Researcher: The target is a GIY-YIG domain-containing protein: MFYVYVLKCRDDSLYTGYTNDIKKRLKMHNDGKASKYTRSRRPVKLIAQWPFKNKSEAMKHEIKFKALPRKEKIKSIERCF

The starting antibody Fv is: VH: QVQLVQSGAEVKKPGASVKVSCKGSGYTFTELASHWVRQAPGQRLEWIGEIFLEDGDAYYNQKFKGRVTLTVDISASTAYMELSSLRSEDTAVYYCARLYLGYSITDYRWVWGQGTLVTVSS VL: DVVMTQSPLSLPVTPGEPASISCRSSQSLVLNDGYNYLNWYLQKPGQSPQLLIYGASNRASGVPDRFSGSGSGTDFTLKISRVEAEDVGVYYCMQTLQDPPTFGQGTKVEIK

Predicted structure:
């Protein structure tokens, strides 16, 4: 099981990634061990995730989501709930 | 914690307009939209539209095209819904709602205002 | 608009017995990402709606595990394995894939 996930950074910027282990990856981000982008913007908070059966589908969704304008990212997150 | 407080009940005649306010406090992520939903007696919940407080961008259910206007006073953290050309079928409780981003995704919930009864009668 | 159809609209139950609510959409609620944009809400008497299930099957925090959601595409089910008195109220399904978001008619659950 793979996930596309979105983090809200301390400066309210959004980071999108994918992983097979959300809890582990979130810990790595907040430990400063995952990404240069999030390391300088800690703490980060998980605000959305989408499950996928395989890595290829998760990567497609991540690319599509990253390309959205910020307003559309926010709307997409809200639509999950 | 997020709290949404709406203006009081209103009684209107057909053809009039009504403006409902929704004052928010306690936001932890200000870019989330304020949504408007209504429920007429014995009817299903119905989404009216959404407005983003940061820039005033509004998006509408086409069912209300030309009759509803959403606005915002950013400095007062208040969203407004104005519905014009009122008809008896517009009698409903009108709610504002906003997503609360809790500690974990499973803690996310919609926080609703207390509702505003609008009665349209001749 | 996507039409959401709930069944039954009224559901009198005996405490301790199971309950099941059906929700059908006029269009598939699954995008290419495999996510079902279908949520379940409970509106208890005198309260605003509260989220029970998101994404067809994920329980919100604080929701007892006697509530479960299932289904995909156009057919969805909410189950309560053993109904309790606190479970009374109106249950709504809601789709959020297509604008405008739309709700089912509601299913009133009450103790008989």
């Amino acid at each position: 099981m793979f996930y596309v996930y979105v983090l809200k950074c301390r400066d309210d910027s959004l980071y999108t990634g994918y992983t097979n282990d959300i809890k582990k990856r979130l810990k790595m981000h907040n430990d400063g061990k995952a990404s240069k982008y999030t390391r300088s913007r800690r703490p980060v908070k998980l605000i959305a995730q989408w499950p996928f059966k395989n890595k290829s589908e998760a990567m497609k969704h991540e690319i599509k989501f990253k390309a959205l304008p910020r307003k559309e990212k926010i709307k997409s997150i809200e639509r999950c709930f | 914690q997020v709290q949404l407080v709406q203006s009081g009940a209103e009684v209107k005649k057909p053809g009039a307009s009504v403006k409902v306010s929704c004052k928010g406090s306690g936001y932890t992520f200000t870019e989330l939209a304020s949504h408007w939903v209504r429920q007429a007696p014995g009817q299903r919940l119905e989404w009216i539209g959404e407005i983003f407080l940061e820039d005033g961008d509004a998006y509408y259910n086409q069912k209300f095209k030309g009759r509803v206007t959403l606005t915002v006073d950013i400095s007062a953290s208040t969203a407004y819904m104005e519905l014009s050309s009122l008809r008896s079928e517009d009698t409903a409780v009108y709610y504002c709602a906003r997503l609360y981003l809790g500690y974990s995704i499973t803690d996310y919930r919609w926080v609703w205002g207390q509702g505003t009864l609008v009665t349209v009668s001749s | 608009d996507v039409v959401m159809t709930q069944s039954p609209l009224s559901l009198p139950v005996t405490p301790g017995e199971p309950a099941s609510i059906s929700c059908r959409s006029s269009q598939s609620l699954v995008l290419n990402d495999g996510y079902n944009y279908l949520n379940w809400y409970l509106q208890k008497p005198g309260q605003s709606p509260q989220l029970l299930i998101y994404g067809a099957s994920n329980r919100a925090s604080g929701v007892p595990d006697r509530f479960s959601g299932s289904g995909s595409g156009t057919d969805f089910t909410l189950k309560i394995s053993r109904v309790e008195a606190e479970d009374v109220g109106v249950y709504y399904c809601m789709q959020t894939l297509q604008d405008p978001p739309t709700f089912g008619q509601g299913t009133k659950v009450e103790i008989k």

Modeller: All structures and outcomes here are computed predictions, with no binding measurements behind them.

Researcher: Numbering each chain sequentially, what does light-chain P101W do?

Modeller: This CDR-L3 proline only grazes target Arg79. The mutant scores above the starting design and becomes the parent. Tryptophan lies against both Glu78 and Arg79 on a target helix, probably covering surface that proline is too small to reach. Some heavy-chain contacts shift too.

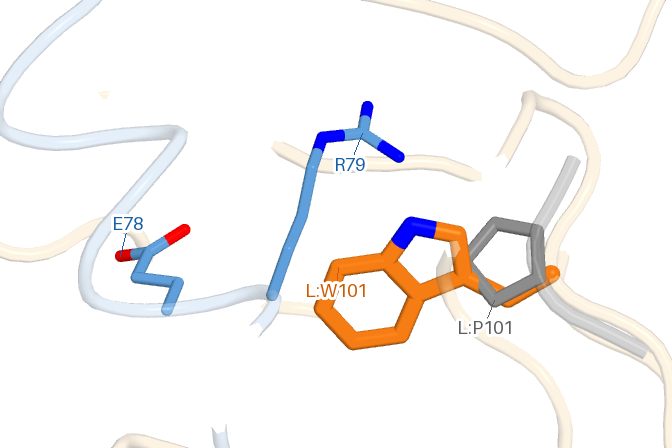
Light-chain P101W beside target Glu78 and Arg79, with the old side chain in gray overlaid on the new pose, the new one in orange and the target in blue. Each close-up shows one of several predicted models, with close polar atoms joined by dashes; some don't hold up in repeat predictions, and the text doesn't count them.

Researcher: What about heavy-chain D55I + light-chain N39T?

Modeller: The aspartate forms a salt bridge with target Lys71, while the asparagine touches target Phe81 and hydrogen-bonds to its backbone. This mutant is a poorer predicted binder, so the parent stays. Isoleucine meets Lys71 without pairing its charge, and threonine only skims target Cys80 and Phe81. Either lost polar interaction could be responsible.

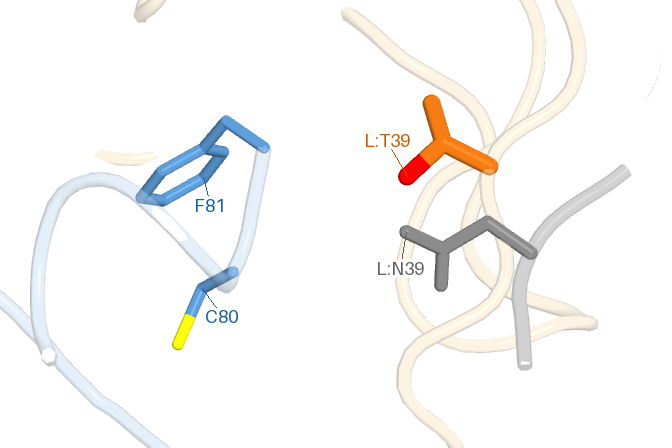
Light-chain N39T with target Cys80 and Phe81.

Researcher: How does heavy-chain Y108N fare?

Modeller: This CDR-H3 tyrosine rests against target Gln49 and Phe81 and hydrogen-bonds to the Gln49 backbone. The mutation is predicted to be helpful and is carried forward. Asparagine keeps the Phe81 contact but bonds to the backbone of target Ile47. A shorter polar side chain may fit more comfortably against this strand.

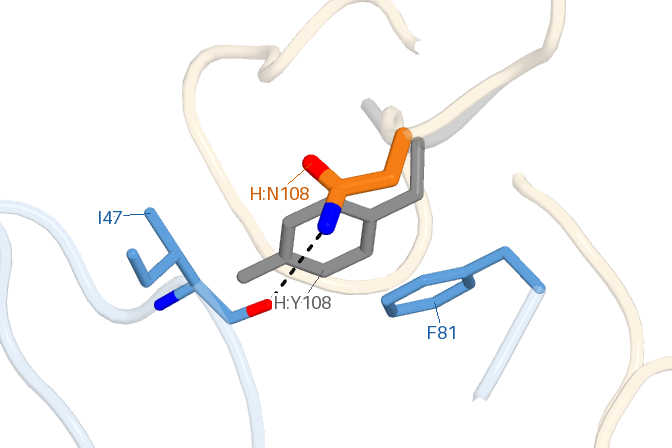
Heavy-chain Y108N with target Ile47 and Phe81, the old binder overlaid on the new pose.

Researcher: And heavy-chain D57T?

Modeller: The aspartate, in CDR-H2, touches target Lys71 and forms a salt bridge with it. The mutant scores about level with the parent, which is retained. Threonine keeps the contact without the charge, while heavy-chain Glu50 gains a salt bridge to target Lys75, which may compensate.

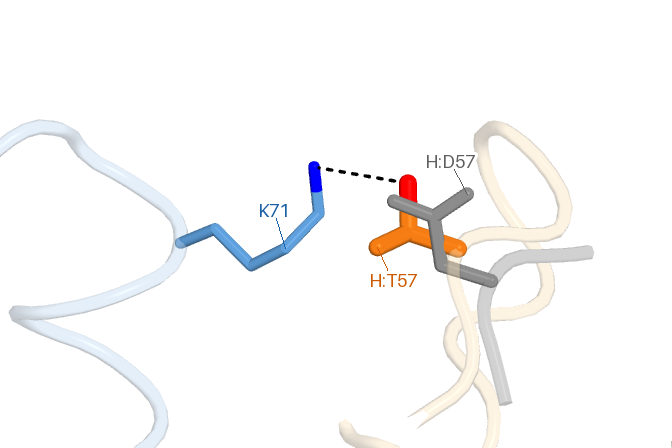
Heavy-chain D57T with target Lys71.

Researcher: What happens with light-chain D99E?

Modeller: This CDR-L3 aspartate pairs with the charge of target Arg79. Lengthening it is predicted to be harmless but no real help, so the parent stands. Glutamate pairs with target Lys75 instead, apparently trading one salt bridge for a comparable one on the same helix.

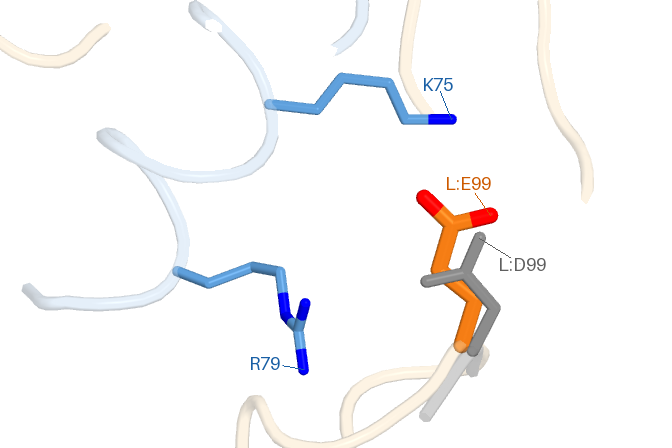
Light-chain D99E with target Lys75 and Arg79.

Researcher: What of heavy-chain T30D + E31D?

Modeller: In CDR-H1, Thr30 has no stable target contact, whereas Glu31 lies along target Arg70 in a salt bridge. The pair is inferior by the score and is dropped. Heavy-chain Asp31 keeps the bridge but not the packing, and Asp30 just brushes target Lys8. Neighbouring heavy-chain Phe29 loses target Lys8, Asp12 and Ile74, suggesting that one or both mutations unsettle the loop.

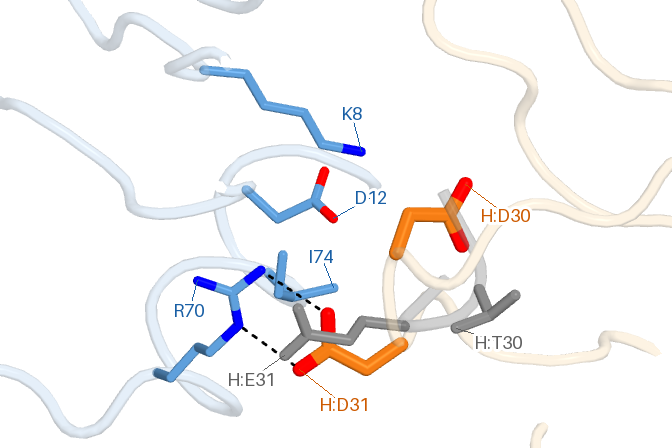
Heavy-chain T30D + E31D with target Lys8, Asp12, Arg70 and Ile74.

Researcher: What does light-chain T96Q do?

Modeller: This CDR-L3 threonine sits against target Arg79, hydrogen-bonding to it through its own backbone and also bonding to the arginine's backbone. The mutant scores far below the parent and is discarded. Glutamine still touches Arg79 but loses those bonds, and light-chain Tyr41 loses its bond to target Phe81. The longer side chain probably cannot reproduce threonine's close polar fit.

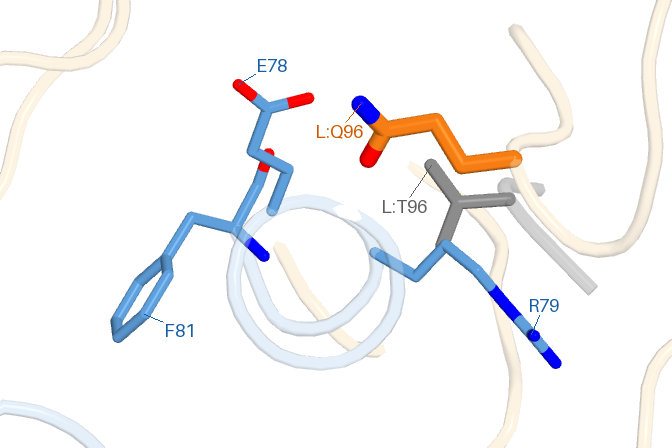
Light-chain T96Q with target Glu78, Arg79 and Phe81.

Researcher: How about heavy-chain I105V + light-chain G34F?

Modeller: The CDR-H3 isoleucine contacts target Leu46, Ile47, Ala48, Gln49 and Phe81, while the CDR-L1 glycine has no consistent partner. This is a better predicted binder and becomes the parent. Valine retains Leu46, Ile47 and Phe81 and adds a backbone-to-backbone hydrogen bond with Leu46. Phenylalanine reaches target Met1, Pro51, Phe52 and Lys53. A closer approach to the strand and extra buried surface could both help, but their contributions cannot be separated.

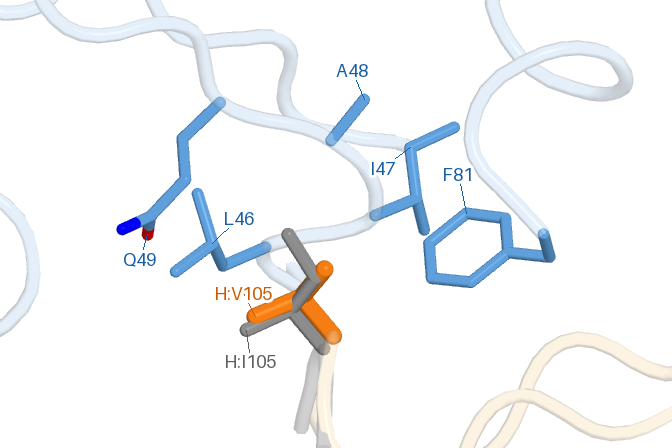
Heavy-chain I105V with target Leu46, Ile47, Ala48, Gln49 and Phe81.

Researcher: And heavy-chain F29P?

Modeller: The phenylalanine nestles against target Lys8, Asp12 and Ile74. Replacing it is predicted to be harmful, so it stays. Proline makes no lasting contact, and nearby heavy-chain Glu31 and Leu32 lose packing against target Arg70 and Glu78, respectively. The missing ring is the likely cause, perhaps compounded by proline's restricted backbone.

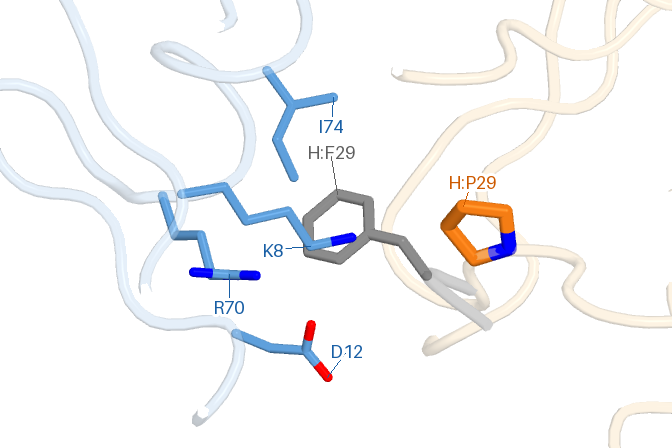
Heavy-chain F29P with target Lys8, Asp12, Arg70 and Ile74.

Researcher: What comes of heavy-chain W110L + light-chain T96E?

Modeller: The CDR-H3 tryptophan touches target Phe81 and hydrogen-bonds to its backbone, and the threonine has its bonds to target Arg79. The mutant is a far poorer predicted binder and is not kept. Its placement on the target is too uncertain for contacts to explain the result. Losing either set of interactions could matter.

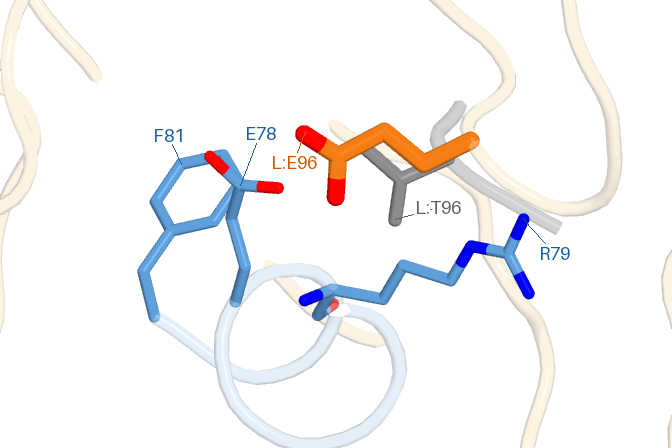
Light-chain T96E with target Glu78, Arg79 and Phe81.

Researcher: How does heavy-chain Y103G compare?

Modeller: This CDR-H3 tyrosine makes only glancing contact with target Lys45. The mutant scores much like the parent, which remains in place. Glycine is similarly peripheral, just reaching target Lys45 and Leu46, so the ring seems to contribute little.

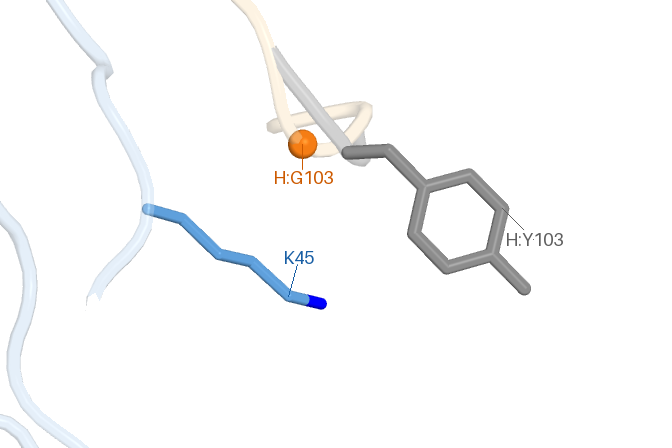
Heavy-chain Y103G with target Lys45.

Researcher: What about heavy-chain L101I?

Modeller: The leucine, also in CDR-H3, leans on target Lys8 and Ile47. Its isomer is inferior by the score and is not adopted. Isoleucine keeps Ile47 but loses Lys8. With size and hydrophobicity so similar, branching nearer the backbone probably leaves it the less suitable shape for spanning them.

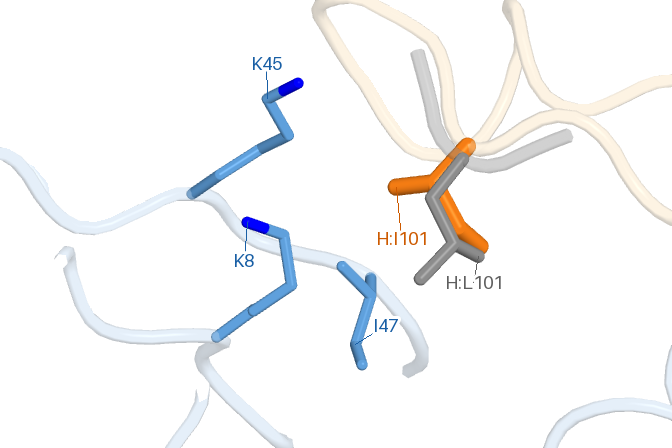
Heavy-chain L101I with target Lys8, Lys45 and Ile47.

Researcher: And heavy-chain E31A + light-chain Y35M?

Modeller: The glutamate has its salt bridge to target Arg70. The CDR-L1 tyrosine covers target Trp50, Pro51 and Cys80, hydrogen-bonding to the Cys80 backbone. Together the mutations are predicted to be about neutral, and the parent is unchanged. Alanine touches target Ile74, and methionine covers the same residues as tyrosine without the bond. Heavy-chain Glu54 takes over the bridge to Arg70, which may offset the losses.

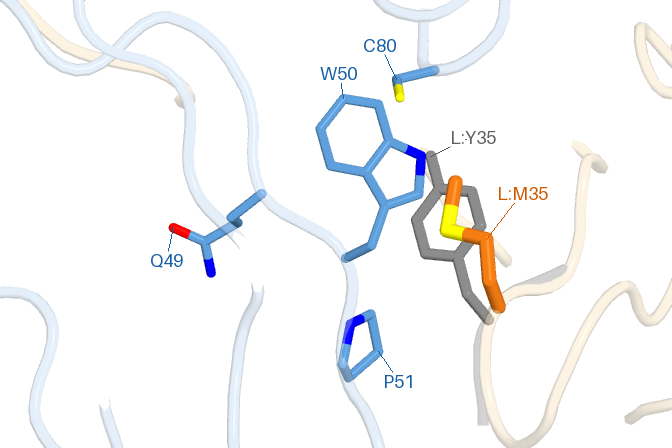
Light-chain Y35M with target Gln49, Trp50, Pro51 and Cys80.

Researcher: What happens with light-chain T96D?

Modeller: The parent's threonine is hydrogen-bonded to target Arg79, so this places an acid beside a positive residue. The mutation is predicted to be very harmful, and threonine stays. Aspartate keeps the contact and the bond from its own backbone, but loses the bond to the arginine's backbone. As with glutamine, the missing hydroxyl is a plausible cause, and opposite charge appears to be no substitute.

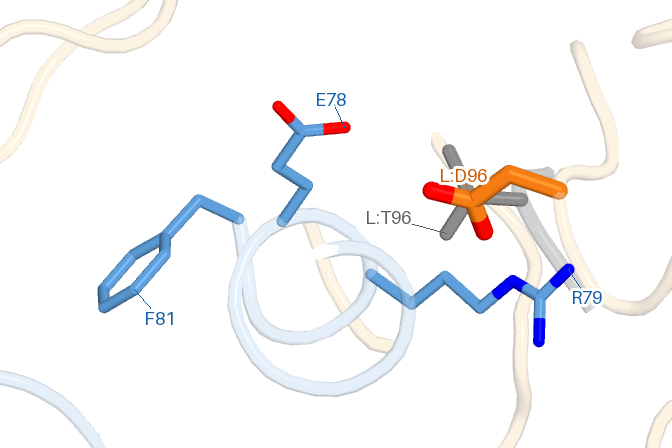
Light-chain T96D with target Glu78, Arg79 and Phe81.

Researcher: How does heavy-chain F29I fare?

Modeller: Here the ring that meets target Lys8, Asp12 and Ile74 gives way to a branched hydrophobic group. The mutant scores below the parent and is set aside. Like proline, isoleucine finds no stable contact, suggesting that this site needs the ring's reach or flat shape.

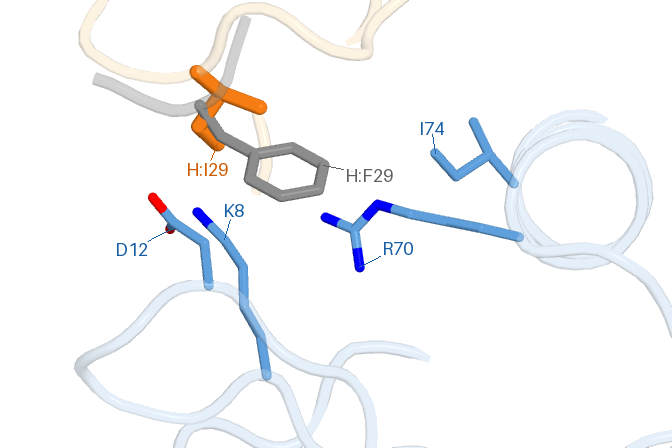
Heavy-chain F29I with target Lys8, Asp12, Arg70 and Ile74.

Researcher: What does heavy-chain Y103F do?

Modeller: It removes the hydroxyl from the tyrosine that grazes target Lys45. The mutant is neither superior nor inferior by the score, so the parent stays. Phenylalanine only brushes target Lys45 and Leu46, which, together with the glycine result, suggests a tolerant position at the edge of the interface.

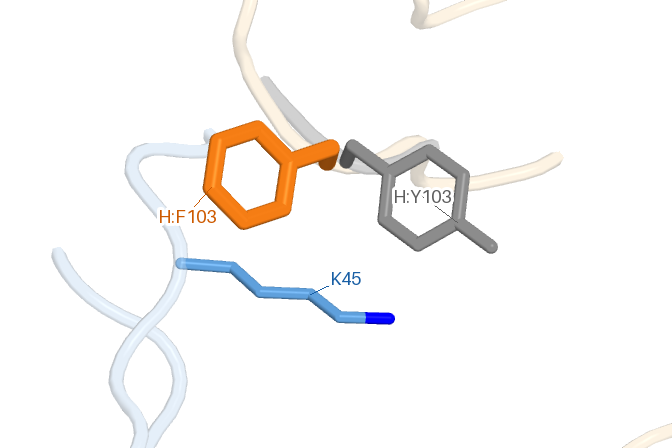
Heavy-chain Y103F with target Lys45.

Researcher: Which design is best overall?

Modeller: The one carrying heavy-chain I105V + Y108N and light-chain G34F + P101W. It is a far better predicted binder than the starting design, and its interface is modelled with confidence.

Its sequence is: VH: QVQLVQSGAEVKKPGASVKVSCKGSGYTFTELASHWVRQAPGQRLEWIGEIFLEDGDAYYNQKFKGRVTLTVDISASTAYMELSSLRSEDTAVYYCARLYLGYSVTDNRWVWGQGTLVTVSS VL: DVVMTQSPLSLPVTPGEPASISCRSSQSLVLNDFYNYLNWYLQKPGQSPQLLIYGASNRASGVPDRFSGSGSGTDFTLKISRVEAEDVGVYYCMQTLQDPWTFGQGTKVEIK

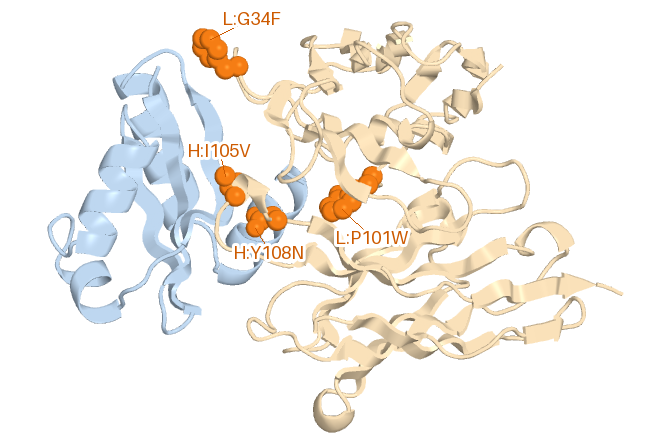
The final complex, with the target in pale blue, the binder in pale orange and the side chains that differ from the start as orange spheres.

Researcher: What does this target want from a binder?

Modeller: The predictions favor a close fit around the target's end, from Glu78 to Phe81. Target Arg79 suits a small hydroxyl-bearing residue at light-chain position 96 and a large aromatic at light-chain position 101. Target Phe81 receives hydrogen bonds to its backbone from light-chain Asn39 and Tyr41 and heavy-chain Trp110, though no mutant isolates their worth.

Along the target strand around Leu46 and Ile47, they favor leucine's shape at heavy-chain position 101 and a compact polar asparagine at heavy-chain position 108. Heavy-chain Val105 on that strand and light-chain Phe34 near target Pro51 are favored as a pair. Heavy-chain position 29 prefers an aromatic ring against target Lys8, Asp12 and Ile74.

Acidic side chains complement target Arg70, Lys71 and Arg79, but individual salt bridges look replaceable when another forms, and heavy-chain position 103 tolerates both glycine and phenylalanine. The changes to avoid, by these predictions, are an amide or acid in place of light-chain Thr96, loss or displacement of the heavy-chain Phe29 ring, and earlier branching at heavy-chain Leu101.